# A minibinder interface on an ArsR family regulator

The target was a DNA-binding transcriptional regulator of the ArsR family from Conexibacter. The site lay mainly on the helices and loops near its amino terminus, and the binder was a three-helix protein of 68 residues.

Target sequence: MPSEPSDAIDARVVKALSHPTRRRILELLQERELASPVELANELAIPLGTVSYHVRRLDQLGFIELATRTQRRGAIEHHYRARAALDLPRRRRRRATGEGPAAIVREALDEAQGALARGGFDAVEARADARALLLDEEGCAQARALLRSFEQTVERIERRSRRRLARGADGSARDAVALVVLFGRDG

Starting binder sequence: SAGMTDEEIEAQARAYVNYILKETGTKLSEEKIDEMVEAVVKKTKEDPEISIYDYAWGVYVYVAFKAQ

Co-folded model of the target and the binder:
């Protein structure tokens, strides 16, 4: 069969799309259908100026569009949507059981590999532990309950951190990943 | 991708591309899939600091947008 001429994948555009913050913005816009830079900044815990820059770049690249303007407390808020029905991978809402634990682990491991390559685990504050366990049914139940408690505690910590940052704390925000997994070694 | 062999890079690139296509329900020809994988492999060899998943995600978005 004859080979179709195709538009080559433009590495410059792909690299611009591959920015982690732009990816998070596109994913959130797909979930919300509509959002302002203020709403995006609040949900992502990223400074408004940073989000506004990335929104402008995504708009210039043609991947989002201004959808509407709303007034809120005397200010005009510009609401954007992702152009076209892009069906982006949904990574942020995978808290329920079922589909996707392998995808969550894959992404977190990729981020950890990048951090490892940059020396991100060399700091004295970094913590890492991996343990092989032999557990009975009660032990498994207790371990799962501990992971649930960890999740709830981290959510509370982040919520308090976000409130402090919103009060104009020193701008010493850190973008971090916490990963805890429990899995059977045999499958 | 730093410290990975060419074979490891290609395998991981293909795994991420296939994962993204499965999760989005996107069906593409084997030729297009190979083109996407090749783009990811080429870029991650040129720039070892770039995340293979992030770039694979970008390639998917680019291809999906151009197909419209």
């Amino acid at each position: 069969m004859p080979s179709e001429p195709s538009d080559a994948i433009d590495a410059r555009v792909v690299k611009a799309l591959s920015h982690p913050t732009r990816r998070r913005i596109l994913e959130l816009l797909q979930e919300r259908e509509l959002a302002s830079p203020v709403e995006l900044a609040n949900e992502l815990a990223i400074p408004l100026g940073t989000v506004s820059y990335h929104v402008r770049r995504l708009d210039q690249l043609g991947f989002i569009e201004l959808a509407t303007r709303t007034q809120r407390r005397g200010a005009i808020e510009h609401h954007y949507r992702a152009r076209a029905a892009l069906d982006l991978p949904r990574r942020r809402r995978r808290r329920a059981t079922g589909e996707g634990p392998a995808a969550i682990v894959r992404e977190a491991l990729d981020e950890a590999q990048g951090a490892l390559a940059r020396g991100g685990f060399d700091a004295v504050e970094a913590r890492a532990d991996a343990r092989a366990l032999l557990l009975d049914e009660e032990g498994c139940a207790q371990a799962r309950a501990l992971l649930r408690s960890f999740e709830q505690t981290v959510e509370r910590i982040e919520r308090r951190s976000r409130r402090r940052l919103a009060r104009g704390a020193d701008g010493s925000a850190r973008d971090a990943v916490a990963l805890v997994v429990l899995f059977g070694r045999d499958g | 991708s730093a410290g990975m062999t060419d074979e490891e890079i290609e395998a991981q690139a293909r795994a991420y591309v296939n994962y993204i296509l499965k999760e989005t329900g996107t069906k593409l020809s084997e030729e297009k899939i190979d083109e996407m994988v090749e783009a990811v492999v080429k870029k991650t060899k040129e720039d070892p600091e770039i995340s293979i998943y992030d770039y694979a995600w970008g390639v998917y978005v680019y291809v999906a947008f151009k197909a419209q």

At the outset, binder helix 3 supplied most of the contacts, lying across target I9, V14, L17 and R23. All structures and outcomes described here were computed, and none was confirmed by experiment. Each step made a pair of substitutions in the current lead, the best design up to that point, and only improvements were carried forward.

## The surface around target I9 and R23

In the first step, the E35R and D47Q variant was predicted to bind far less avidly than the starting design. Binder E35 had rested against target I9, and binder D47 had grazed target K15. The variant could not be placed reliably. Removing two acids and adding an arginine may have been unfavorable near a basic surface.

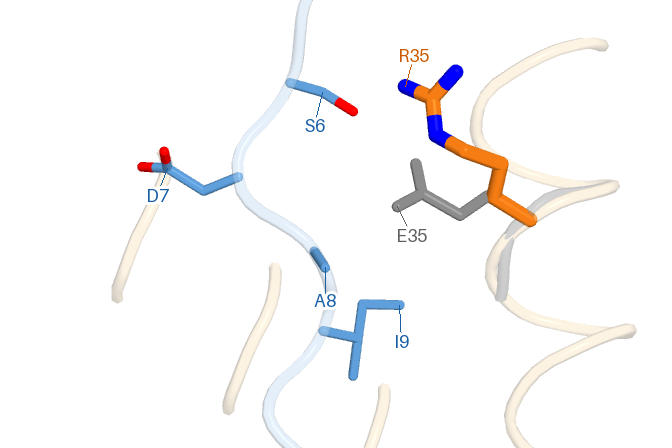
Binder E35R beside target S6, D7, A8 and I9, with the old side chain gray, the new one orange and target residues blue. Each close-up shows one of several predicted models, with close polar atoms joined by dashes; the text goes by what most predictions agree on, which may be fewer bonds.

W57Q with G58L rendered the modelled binder far less sticky, leaving no dependable binding geometry. Binder W57 had lain against target R23 and L26, while binder G58 sat close to target V14, L17 and S18. Glutamine lacks the broad indole face, and leucine may have crowded a close approach between the chains.

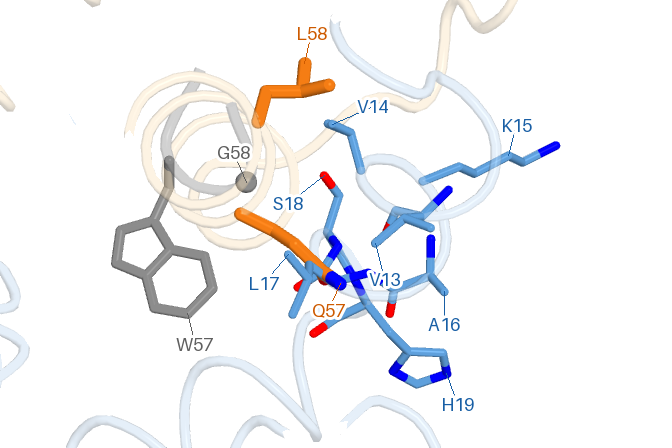
Binder W57Q and G58L with target V13 through H19.

According to the structural model, Y16H with D54H decreased binding. Binder D54 had formed a salt bridge with target R23 and a backbone hydrogen bond to target S18, whereas binder Y16 only brushed target R106. The variant's position was uncertain, but loss of the charge pair was a plausible cause.

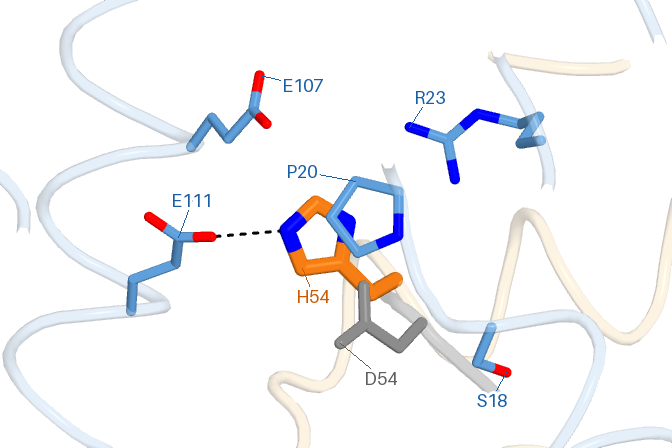
Binder D54H with target S18, P20 and R23.

## Binder helix 1 and the wider interface

The predicted effect of K22E with E23D was to strengthen the interaction, and this variant became the current lead. Binder position 22, previously without steady contact, now grazed target R148 and Q152, while position 23 traded a light touch on target R94 for packing against P89. The binder shifted, bringing its Y16 onto target P101, its Y53 onto target G100 and its Y60 into a hydrogen bond with the target D87 backbone. Added negative charge may have suited these arginine-rich surroundings, although neither substitution was tested alone.

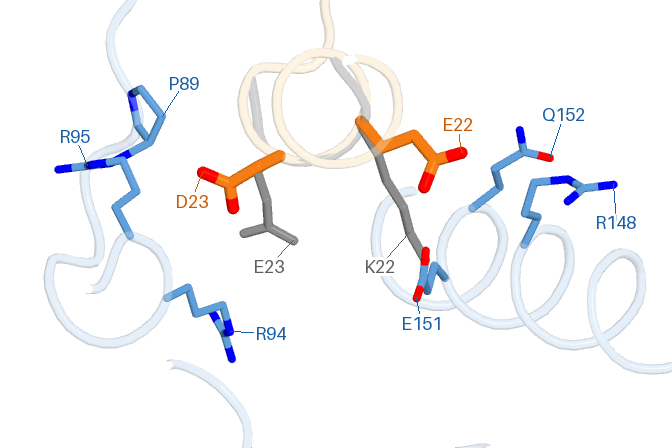
Binder K22E and E23D with target P89, R94, R148 and Q152.

E22G with L28K made the design bind far worse in the prediction, and no convincing complex emerged. Binder E22 had met the target only lightly and L28 had no steady partner, so contacts did not explain the size of the loss. Glycine may have loosened helix 1, or lysine disturbed the binder's own packing.

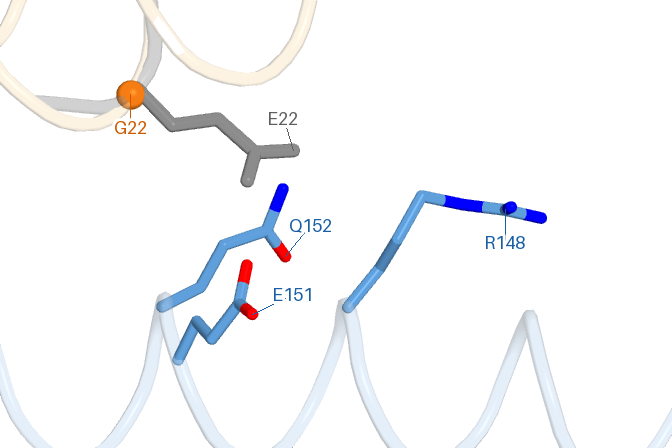
Binder E22G with target R148, E151 and Q152.

As far as computed binding went, E22V with Y62H was strongly detrimental, leaving the binder's placement unresolved. Binder Y62 had nestled among target I9, D10, V13 and V14 and hydrogen-bonded to the backbone of A8 and D10. The smaller histidine probably could not do both jobs, though the acid at binder position 22 was also lost again.

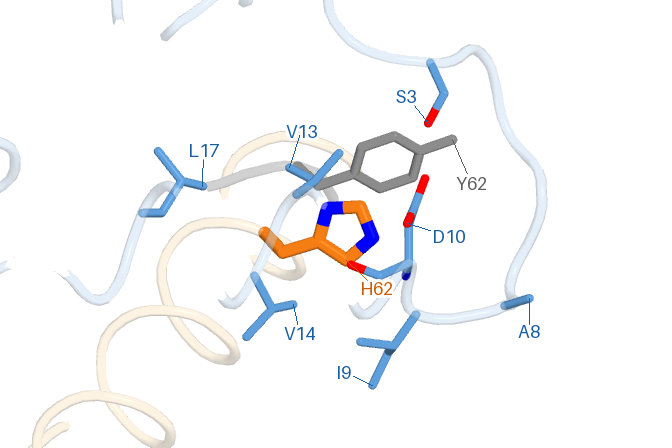
Binder Y62H with target A8, I9, D10, V13 and V14.

The Y16D and Y19E variant was expected to bind about as well as the current lead and was not retained. Binder Y16 had leaned on target P101, and binder Y19 had packed against target R94 and hydrogen-bonded to its backbone. Neither acid found a steady partner, and binder Y53 left target G100. These peripheral contacts apparently mattered little, or the added charge offset their loss.

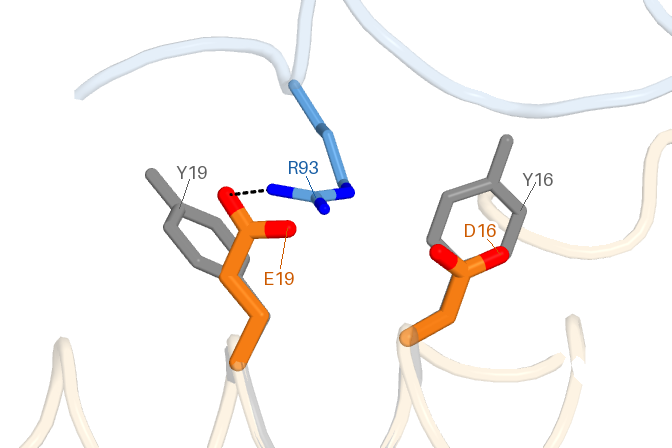
Binder Y16D and Y19E with target R93.

K32L with A67G left the binder less sticky in the model. Neither position held a steady target contact before or after, so local interactions offered no explanation. The binder did shift, and its Y16 came away from target P101.

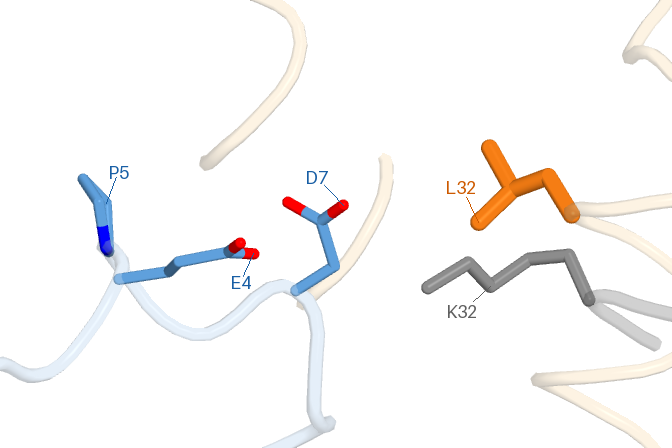
Binder K32L with target E4, P5 and D7.

By the model's estimate, Y19E with I20F greatly increased binding, and both entered the current lead. Binder position 19 left target R94 for packing and a salt bridge with R92. Binder F20 reached target P89, where the isoleucine had made no steady contact. As the binder shifted, its Y16 and Y53 lost target P101 and G100. Aromatic rings pack well against proline, so both new contacts plausibly helped. Y19E had brought no gain alongside Y16D, suggesting that any benefit from it depended on its neighbors.

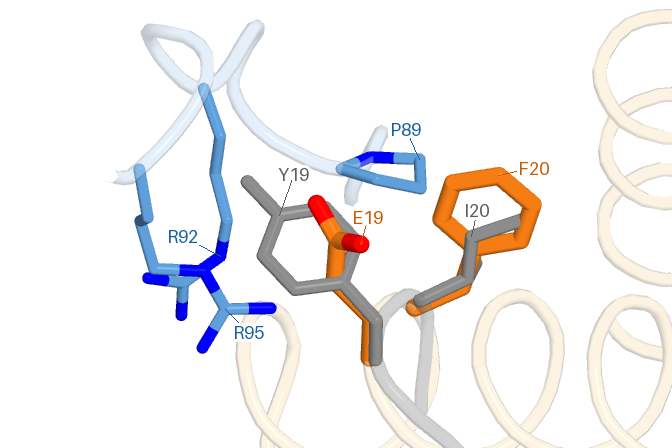
Binder Y19E and I20F with target P89, R92 and R95.

## Binder helix 3 and its flanks

The computed consequence of I50N with K66R was a weaker interaction. Binder position 50 made only glancing contacts in either form, while R66 kept its hold on target P5 and added a salt bridge to target D7. Binder D47 and E49 also paired with target K15, but binder Y55 lost its packing on target V14 and K15. The new charge pairs may have been worth less than that packing.

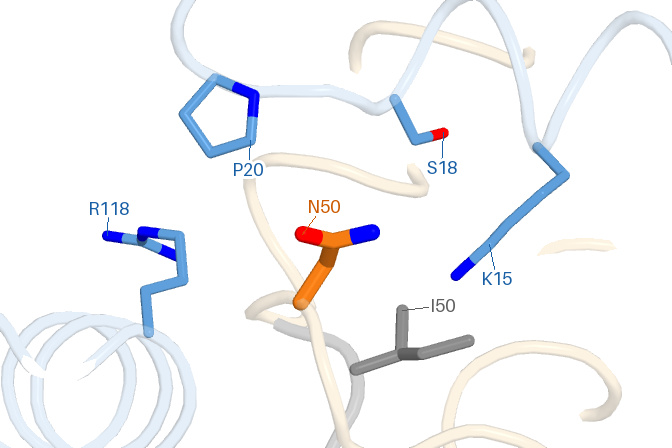
Binder I50N with target K15, S18, P20 and R118.

With T24I and W57E, the design was predicted to bind far worse and had no well-defined position on the target. Binder T24 had touched target D87 and P89, and binder W57 now spanned target R23, L26, L88 and P89. Even with an arginine nearby, glutamate was probably a poor match for this largely nonpolar pocket.

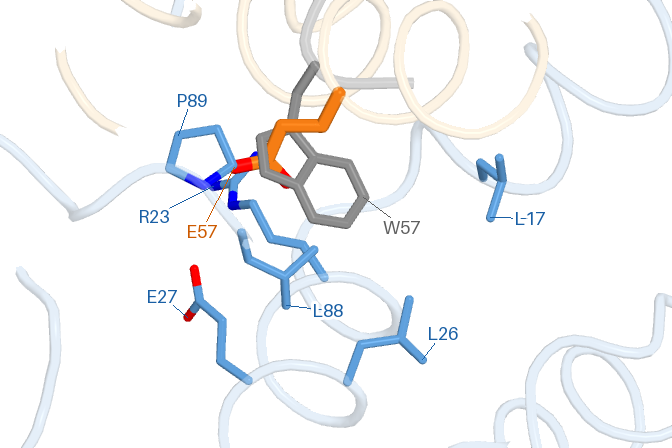
Binder W57E with target R23, L26, L88 and P89.

For modelled binding, Y16D with K32L was detrimental. Binder Y16 had skimmed target E107 and D110, acids that could repel an aspartate, and D16 made no steady contact. Binder L32 packed against target P5 but lost the lysine's hydrogen bond to that residue's backbone. Either change could have been responsible.

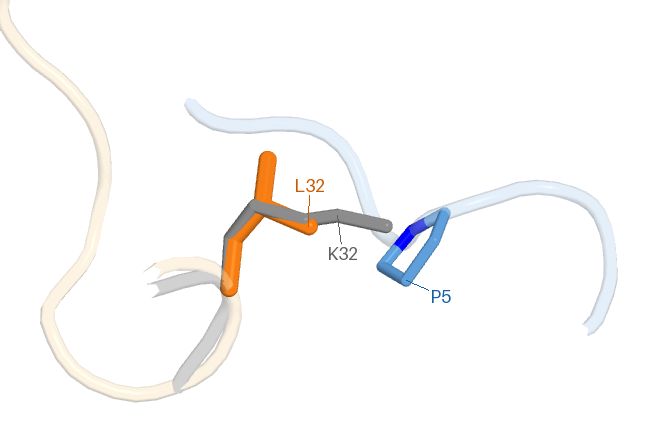
Binder K32L with target P5.

The Y53W and W57K variant was predicted to bind far less avidly than the current lead, with no reliable arrangement of the two chains. Binder Y53 had packed against target R23 and made a backbone hydrogen bond to target D110. Tryptophan there may have been too bulky, while lysine at binder position 57 replaced the indole with a positive charge likely to be unwelcome beside target R23.

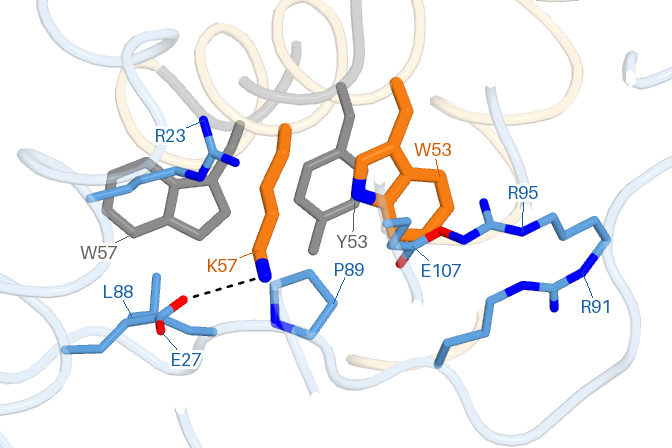
Binder Y53W and W57K with target R23, E27, L88, P89 and R91.

T24H with W57Y rendered the binder far less sticky in the computed complex. Binder H24 kept the threonine's packing partners and added hydrogen bonds to target D87 and the L88 backbone. Binder Y57, however, retained only target R23 and P89, losing L26 and L88. Binder D23 also left target P89, and binder Y60 lost its bond to target D87. Even another aromatic ring seemed unable to fill the tryptophan's space, although histidine may have displaced its neighbors too.

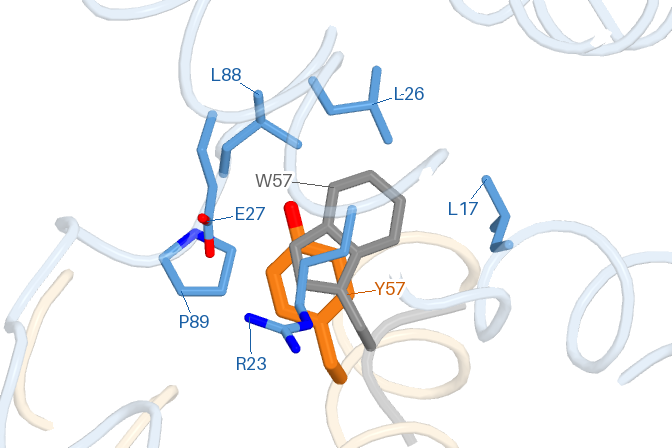
Binder W57Y with target R23, L26, L88 and P89.

## Binder helix 2 and the rim of the site

According to the structural model, D23Q with A39V increased binding, and both were carried into the current lead. Binder Q23 stayed against target P89 and added a hydrogen bond to the target R90 backbone. Where binder A39 had scarcely reached target I9, valine packed against I9, A11 and V14. Binder Y16 and E35 gained hydrogen bonds to target E107 and the I9 backbone, respectively, while binder Y55 left target V14. Both larger side chains plausibly closed small gaps.

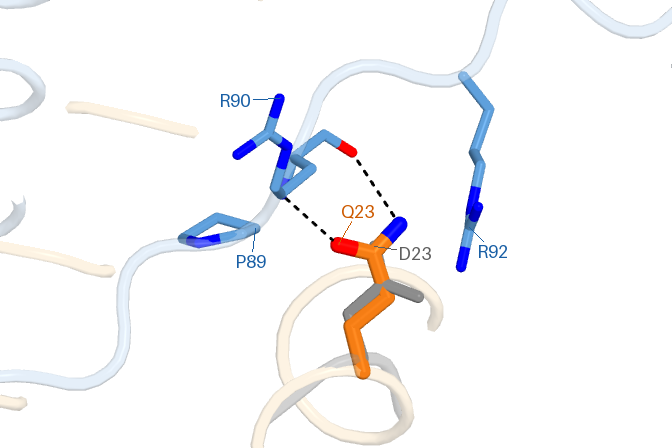
Binder D23Q with target P89, R90 and R92.

The expected effect of E8I with I50F was a much weaker interaction, and the variant could not be positioned with confidence. Binder E8 had formed a salt bridge with target R106, which isoleucine cannot do. Binder I50 had rested on target K15, where phenylalanine may have been too large.

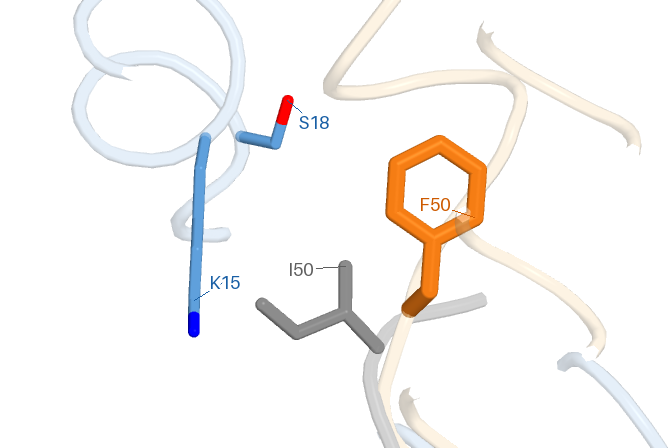
Binder I50F with target K15 and S18.

A2N with K43Q made the design bind no differently in the prediction, so the current lead stood. Binder position 2 exchanged a faint contact with target Q113 for one with R106. Binder position 43 gave up packing on target K15 for a hydrogen bond to the target A11 backbone, apparently an even trade.

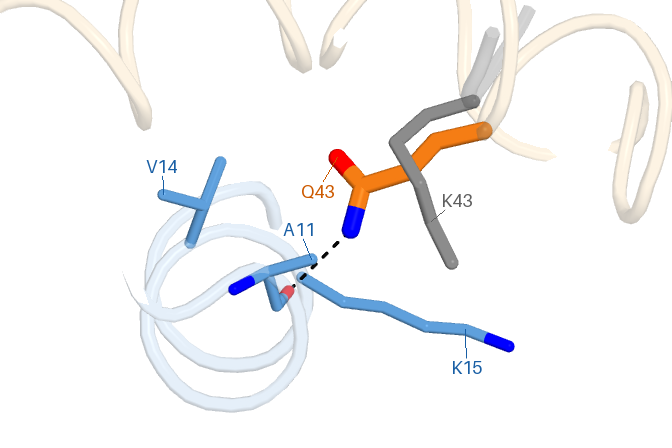
Binder K43Q with target A11, V14 and K15.

In terms of predicted binding, S29G with I52K was detrimental. Binder K52 kept the backbone hydrogen bond to target D110 and added a salt bridge. However, binder G29 lost the serine's hydrogen bonds to target E4, binder L28 and K32 came away from that residue, and binder Y16 lost its bond to target E107. These losses seemed to outweigh the gains around target D110.

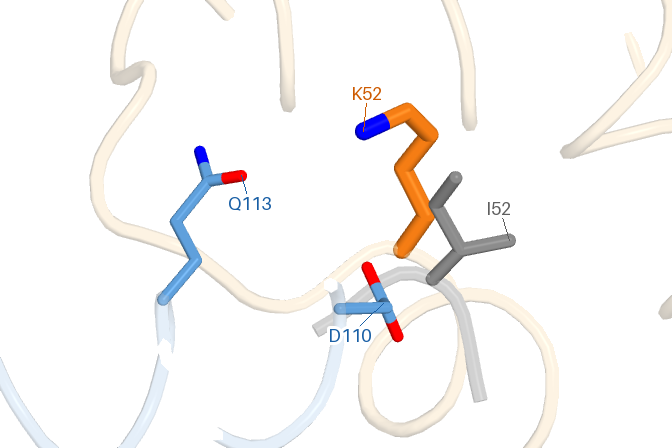
Binder I52K with target D110 and Q113.

## The assembled interface

The best design carried Y19E, I20F, K22E, E23Q (by way of aspartate) and A39V. It was predicted to bind far better than the starting design, with a confidently modelled interface.

Final binder sequence: SAGMTDEEIEAQARAYVNEFLEQTGTKLSEEKIDEMVEVVVKKTKEDPEISIYDYAWGVYVYVAFKAQ

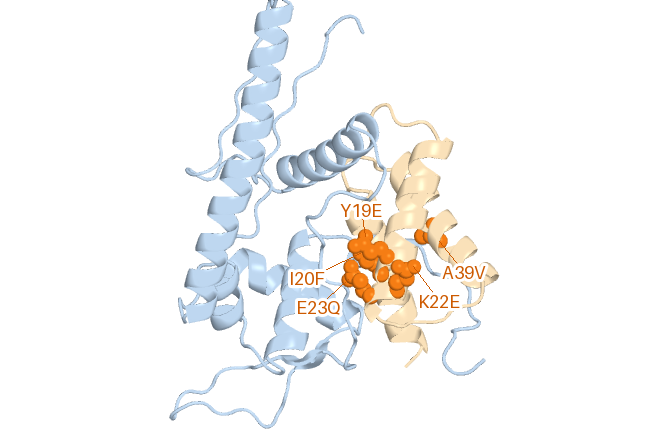
The final complex, with the target pale blue, the binder pale orange and side chains that differ from the start as orange spheres.

The predictions favored an interface built on binder helix 3: tryptophan at 57 against target R23, L26, L88 and P89, tyrosine at 62 against target I9, V13 and V14, and aspartate at 54 opposite target R23. Around this core they favored an aromatic ring at binder position 20 and glutamine at 23 beside target P89, and valine at binder position 39 against target I9 and V14. Polar support came from binder E8 facing target R106, and from binder S29 and K32 along the target's amino-terminal loop. The acids at binder positions 19 and 22 accompanied gains but held no steady contact in the final complex.

Because substitutions came in pairs, these preferences remained inferences. The predictions disfavored every variant that replaced binder W57 or introduced glycine, as well as those that added bulk at binder position 50 or 58 or gained a salt bridge at the rim while giving up packing on the target's amino-terminal region.